# Replacements in a minibinder against an EVE domain-containing protein

The target was an EVE domain-containing protein from Gammaproteobacteria.

Target sequence: MKEQFVDQREDNAASFMDRKTFMLNTNYNNDEETHFDMLKNQEAAAFCKGWKEYISQLSKGDTVYLYQSGVGIIASGVVDGELVKSEHYGVADDKYAKSLKDFKTGFKAISARRFKELTGGGNAANLLI

Starting binder sequence: NSEVTVPFNIVDERIIIHPIIRVGGDTFHVRILREYLEPPTDDEIDEIIFMSLMLLALSGVPGVARFADALLRRLLEAREEIRRRIEELRQ

All structures and changes in binding came from computation rather than measurement.

## Step 1: F28→A and A57→I

Once F28→A and A57→I were introduced, the design became a far weaker binder in the prediction. Binder F28, on a strand, had rested against target T21, and A57, on the first helix, against target F115. The variant could not be placed reliably on the target. Either removing the ring or crowding position 57 could have been responsible. The starting sequence remained the working design.

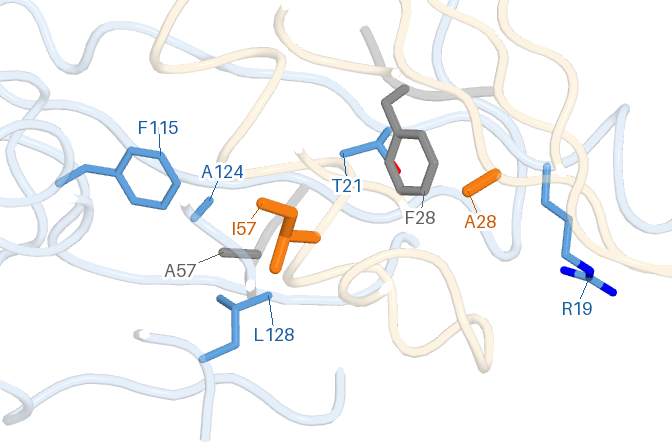
F28→A and A57→I near target T21 and F115, with old side chains gray, new ones orange and target residues blue. Each close-up shows one of several predicted models, with close polar atoms joined by dashes; only those that persist from model to model count as bonds in the text.

## Step 2: M51→K

Predicted binding strength for the M51→K variant was far lower than for the working design. The methionine, on the binder's first helix, had lain against target M23 and Y67, whereas lysine yielded no dependable bound arrangement. Burying a charge among such neighbours probably cost too much, since it would lose water without gaining a counter-charge. Methionine stayed.

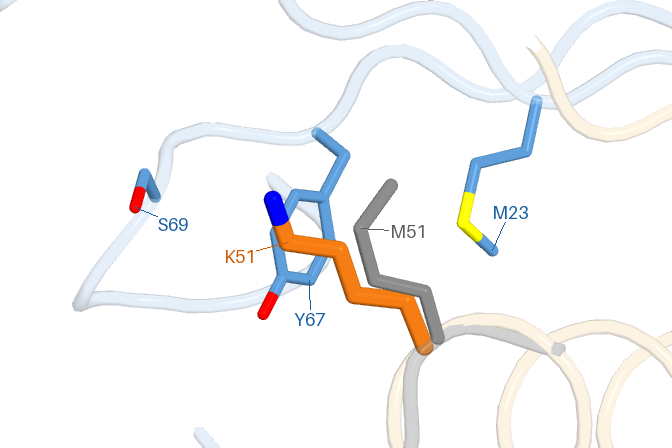
M51→K laid onto the earlier design's pose, beside target M23, Y67 and S69.

## Step 3: F50→G and L58→I

With F50→G and L58→I, interaction with the target was predicted to be strongly favoured. Both positions lay on the binder's first helix. F50 had pressed against target Y67, S111, A112 and F115, whereas glycine only grazed that area. Isoleucine preserved leucine's contacts with target Y65 and I73. Elsewhere, binder D46 gained a salt bridge to target K116, and binder M54 reached target A112.

Losing the bulky ring may have let the helix settle closer, although neither replacement was tested alone. Both entered the working design.

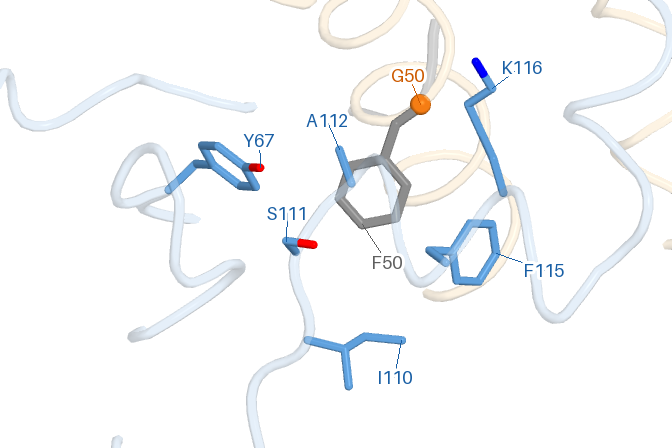
F50→G with target Y67, S111, A112, F115 and K116.

## Step 4: I32→T

When I32→T was introduced, the modelled complex was tighter. This binder strand position only brushed target W51, both before and after, so its own contacts did not explain the gain. The effect may have been indirect: binder H18 acquired a hydrogen bond to target Y54, and binder D43 came against target R113. T32 was carried forward.

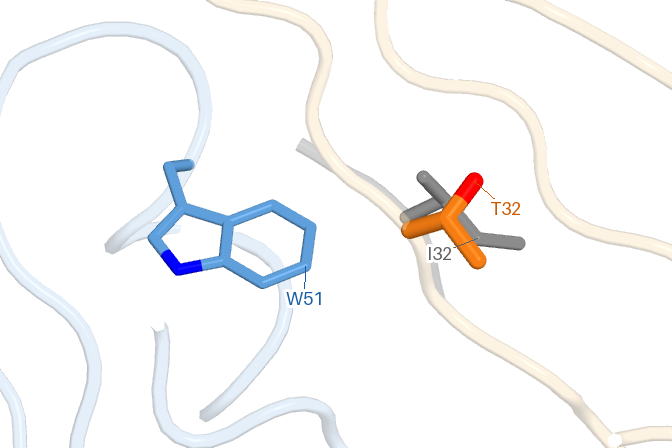
I32→T beside target W51.

## Step 5: R31→S

Once R31→S was introduced, the design was predicted to bind neither more tightly nor more weakly. Arginine, on the binder's strand, had contacted target F22, L24, W51 and Y54 and hydrogen-bonded to Q57. Serine retained the W51 and Y54 contacts and the backbone pairing with target M23, and added a hydrogen bond to that backbone. This perhaps offset the losses, which included the salt bridge from binder D26 to target R19. The replacement was not kept.

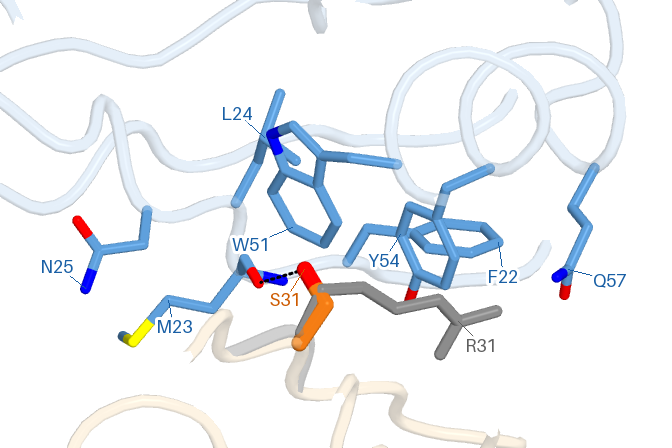
R31→S with target F22, M23, W51, Y54 and Q57.

## Step 6: R31→L

Computed binding strength for the R31→L variant was higher than for the working design. Leucine kept arginine's packing against target F22, L24, W51 and Y54, and its backbone now paired with target N25 as well as M23. The hydrogen bond to target Q57 disappeared, as did that between binder H18 and target Y54.

Leucine plausibly suited this largely aromatic patch because it offered more nonpolar surface than serine without arginine's charge. L31 joined the working design.

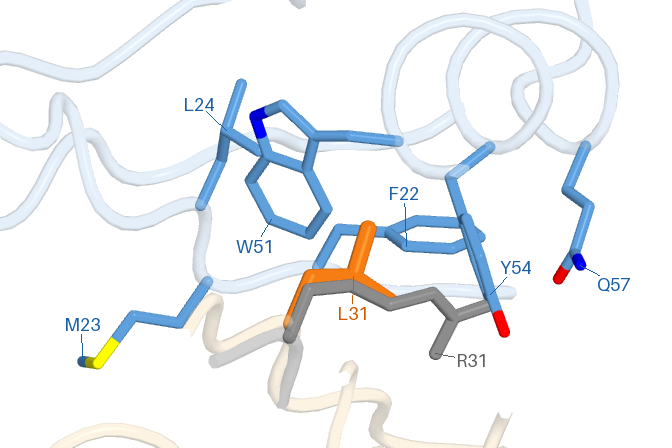
R31→L among target F22, L24, W51, Y54 and Q57.

## Step 7: R14→D

Under R14→D, interaction with the target was predicted to be essentially unaffected. On another binder strand, arginine had touched target C48 and hydrogen-bonded to the backbone of K49; aspartate scarcely reached K49. Tolerance of a charge reversal suggested that these contacts contributed little. The working design kept R14.

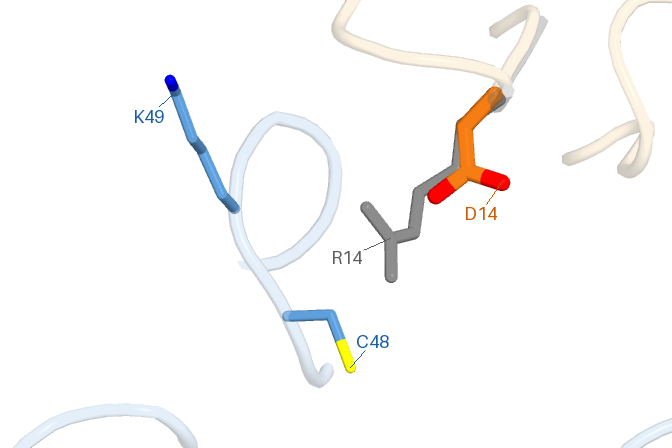
R14→D beside target C48 and K49.

## Step 8: L33→F

When L33→F was introduced, the predicted complex was about as tight as before. Both side chains reached from the binder's strand to target N27 and W51, although binder E35 lost contact with target N30. The larger ring found no new partner and apparently added nothing, so leucine remained.

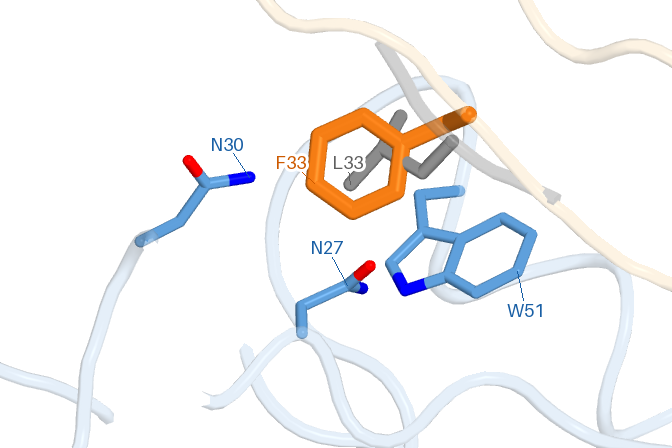
L33→F with target N27, N30 and W51.

## Step 9: T32→L

Once T32→L was introduced, the design became neither a tighter nor a weaker binder in the model. Threonine had skimmed target W51, and leucine only skimmed W51 and N25. Because nonpolar leucine matched threonine, polarity alone was an unlikely explanation for threonine's earlier advantage over isoleucine. T32 stayed.

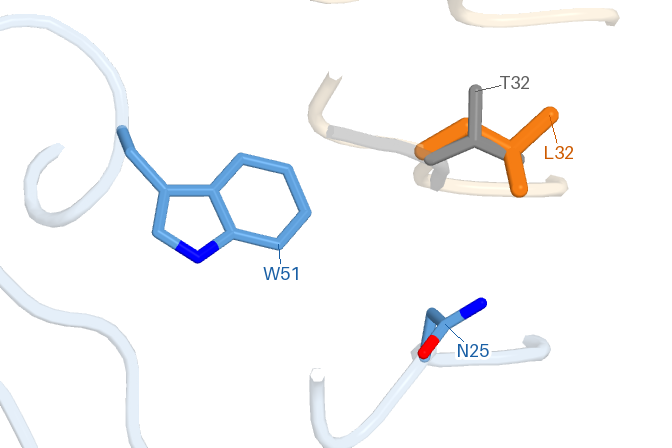
T32→L near target N25 and W51.

## Step 10: D46→S and I49→G

Predicted binding strength for the variant with D46→S and I49→G seemed level with the working design. On the binder's first helix, D46 had formed a salt bridge with target K116, and I49 had leaned on the same lysine. Serine hydrogen-bonded to K116 instead, while glycine made only glancing contact with target L127. Binder E47 also gained a hydrogen bond to target Y67. The new bonds may have balanced the losses, and neither replacement was retained.

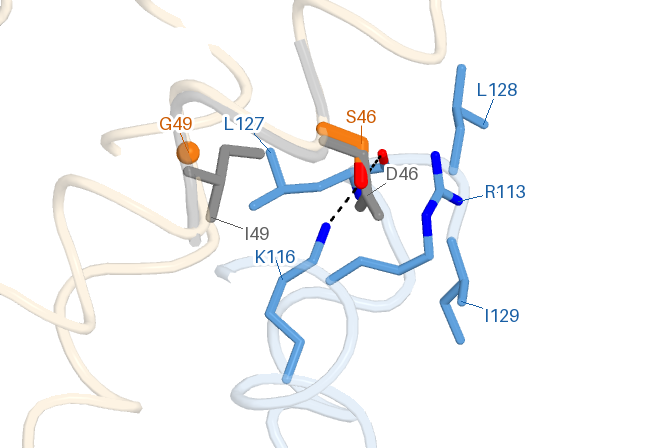
D46→S and I49→G with target R113, K116 and L127.

## Step 11: L53→F

Under L53→F, the computed interaction was largely unchanged. Leucine, on the binder's first helix, had met target F115; phenylalanine also reached target K116 and G121. A broader footprint thus brought no evident benefit, and the working design kept L53.

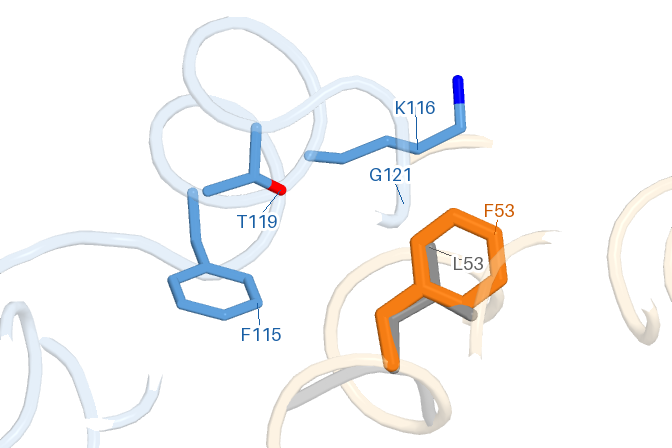
L53→F beside target F115, K116 and G121.

## Step 12: H18→R and L55→D

When H18→R and L55→D were introduced, the modelled complex was far weaker. Binder H18, in a loop, had rested on target Y54, while L55, on the first helix, had nestled against target F22, M23 and Y65. No trustworthy placement emerged for the variant. A carboxylate in that hydrophobic patch was a likely cause, but the arginine's share could not be separated. Both were discarded.

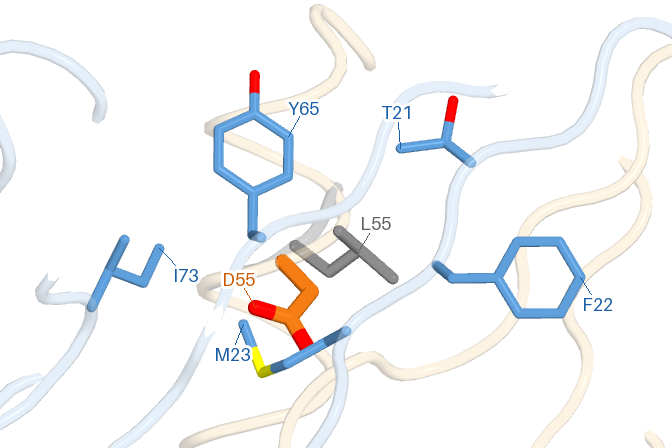
L55→D laid onto the earlier design's pose, near target F22, M23 and Y65.

## Step 13: F28→D

Once F28→D was introduced, the design became a much weaker predicted binder. Phenylalanine had covered target T21. Aspartate instead touched target K20 and paired with the backbone of T21, while neighbouring binder T27 lost its backbone pairing with target R19.

Aspartate generally suits strands poorly, so it may have disturbed the pairing as well as removing the ring's packing. This also made F28→A a plausible contributor in step 1. F28 remained.

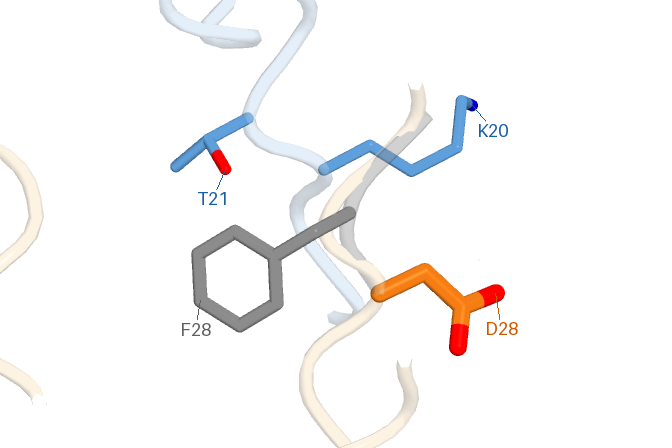
F28→D beside target K20 and T21.

## Step 14: R14→F and G25→W

Modelled binding strength for the variant with R14→F and G25→W was on a par with the working design. Phenylalanine kept the contact with target C48 but could not supply arginine's hydrogen bond to the K49 backbone. In a binder loop, glycine had hardly touched target D18 and R19, whereas tryptophan lay against M17. Binder R85 also gained a salt bridge to target E3. These changes either cancelled or mattered little, and the pair was set aside.

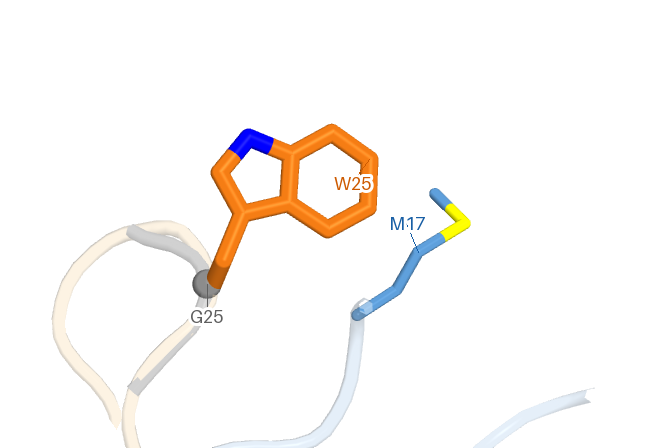
G25→W next to target M17.

## Step 15: F28→Y and D43→E

With F28→Y and D43→E, interaction was predicted to be about the same. Tyrosine covered target T21 as phenylalanine had, consistent with an aromatic ring suiting this strand position. On the binder's first helix, glutamate stayed against target R113 but lacked aspartate's salt bridge, a reminder that conserving charge need not conserve geometry. Neither replacement was carried forward.

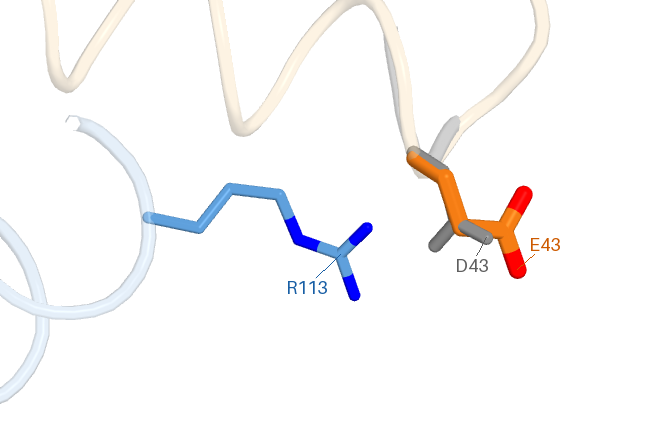
D43→E beside target R113.

## Step 16: A57→G

When A57→G was introduced, the computed complex was no tighter or weaker. The binder's alanine had touched target F115, while glycine merely brushed target A125. The methyl group therefore seemed dispensable, although this left open whether the larger isoleucine had done harm in step 1. A57 stayed.

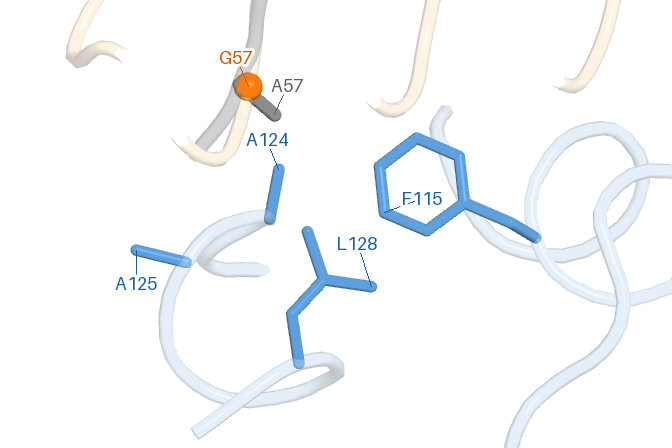
A57→G with target F115, A124, A125 and L128.

## Step 17: D46→R and A65→K

Once D46→R and A65→K were introduced, the design was expected to bind about as tightly as before. Arginine gave up the salt bridge to target K116 and found no lasting partner. Position 65, on the binder's second helix, stayed at the fringe near target G120. Binder D43 also lost its salt bridge to target R113, while binder E47 gained packing and a hydrogen bond with target Y67. The salt bridges appeared replaceable, and the working design was unchanged.

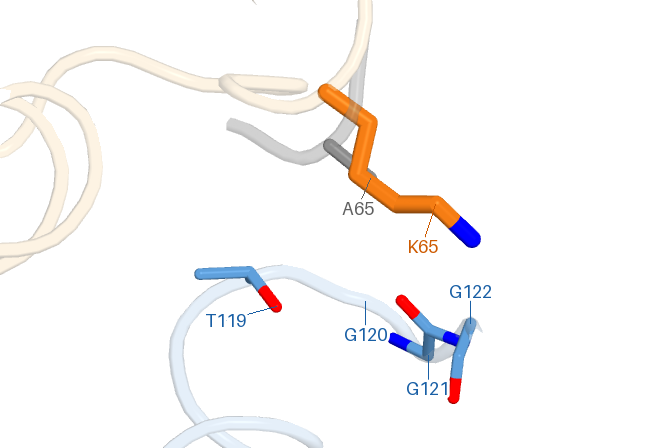
A65→K near target T119, G120, G121 and G122.

## Step 18: D26→Q

Predicted binding strength for the D26→Q variant seemed level with the working design. Aspartate, on the binder's pairing strand, had formed a salt bridge with target R19; glutamine only grazed target D18, R19 and T21. Water competes for exposed charges, which may explain why the bridge was worth so little. D26 was retained.

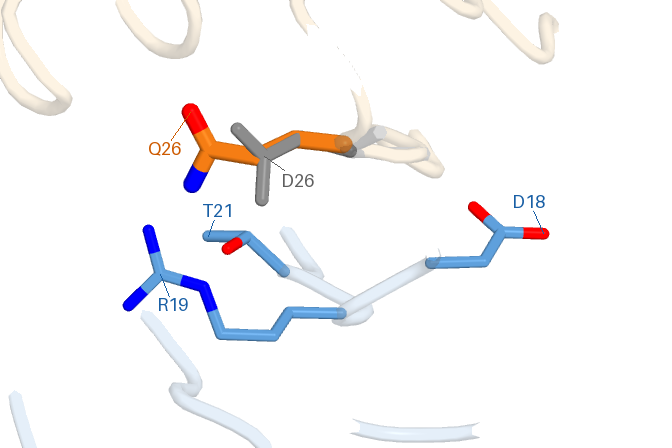
D26→Q with target D18, R19 and T21.

## The final design

The best design overall carried R31→L, I32→T, F50→G and L58→I. It was predicted to bind far better than the starting sequence, with a confidently modelled interface.

Final binder sequence: NSEVTVPFNIVDERIIIHPIIRVGGDTFHVLTLREYLEPPTDDEIDEIIGMSLMLLAISGVPGVARFADALLRRLLEAREEIRRRIEELRQ

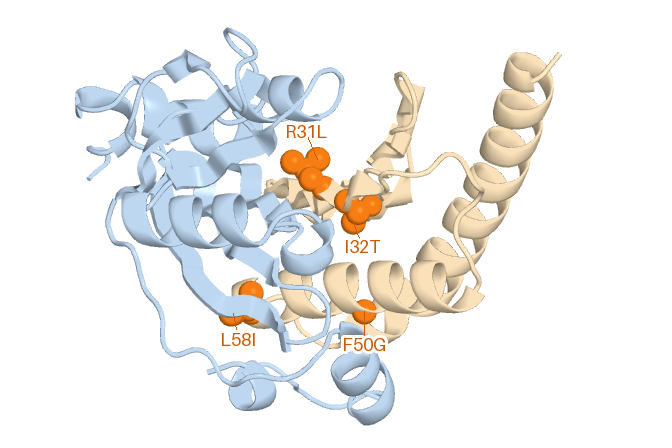
The whole final complex, with the target pale blue, the binder pale orange and side chains that differ from the start as orange spheres.

## What this target wants from a binder

The predictions favoured a paired strand supported by nonpolar side chains. Binder T27, H29 and L31 made backbone hydrogen bonds along target R19, T21, M23 and N25. An aromatic ring suited binder position 28, over target T21, and leucine did best of the residues tried at 31, against target F22, L24, W51 and Y54. Threonine or leucine served at 32, for unclear reasons.

They also favoured a hydrophobic face on the binder's first helix, with M51, M54, L55 and I58 covering the patch around target M23, Y65, Y67 and I73. Glycine at 50 and isoleucine at 58 were preferred as a pair.

The changes to avoid were lysine at binder position 51, aspartate at 28 and, less certainly because they came with other replacements, aspartate at 55 and alanine at 28. The salt bridges from binder positions 26, 43 and 46 appeared optional, and extra aromatic bulk at 25, 33 or 53 brought no predicted gain.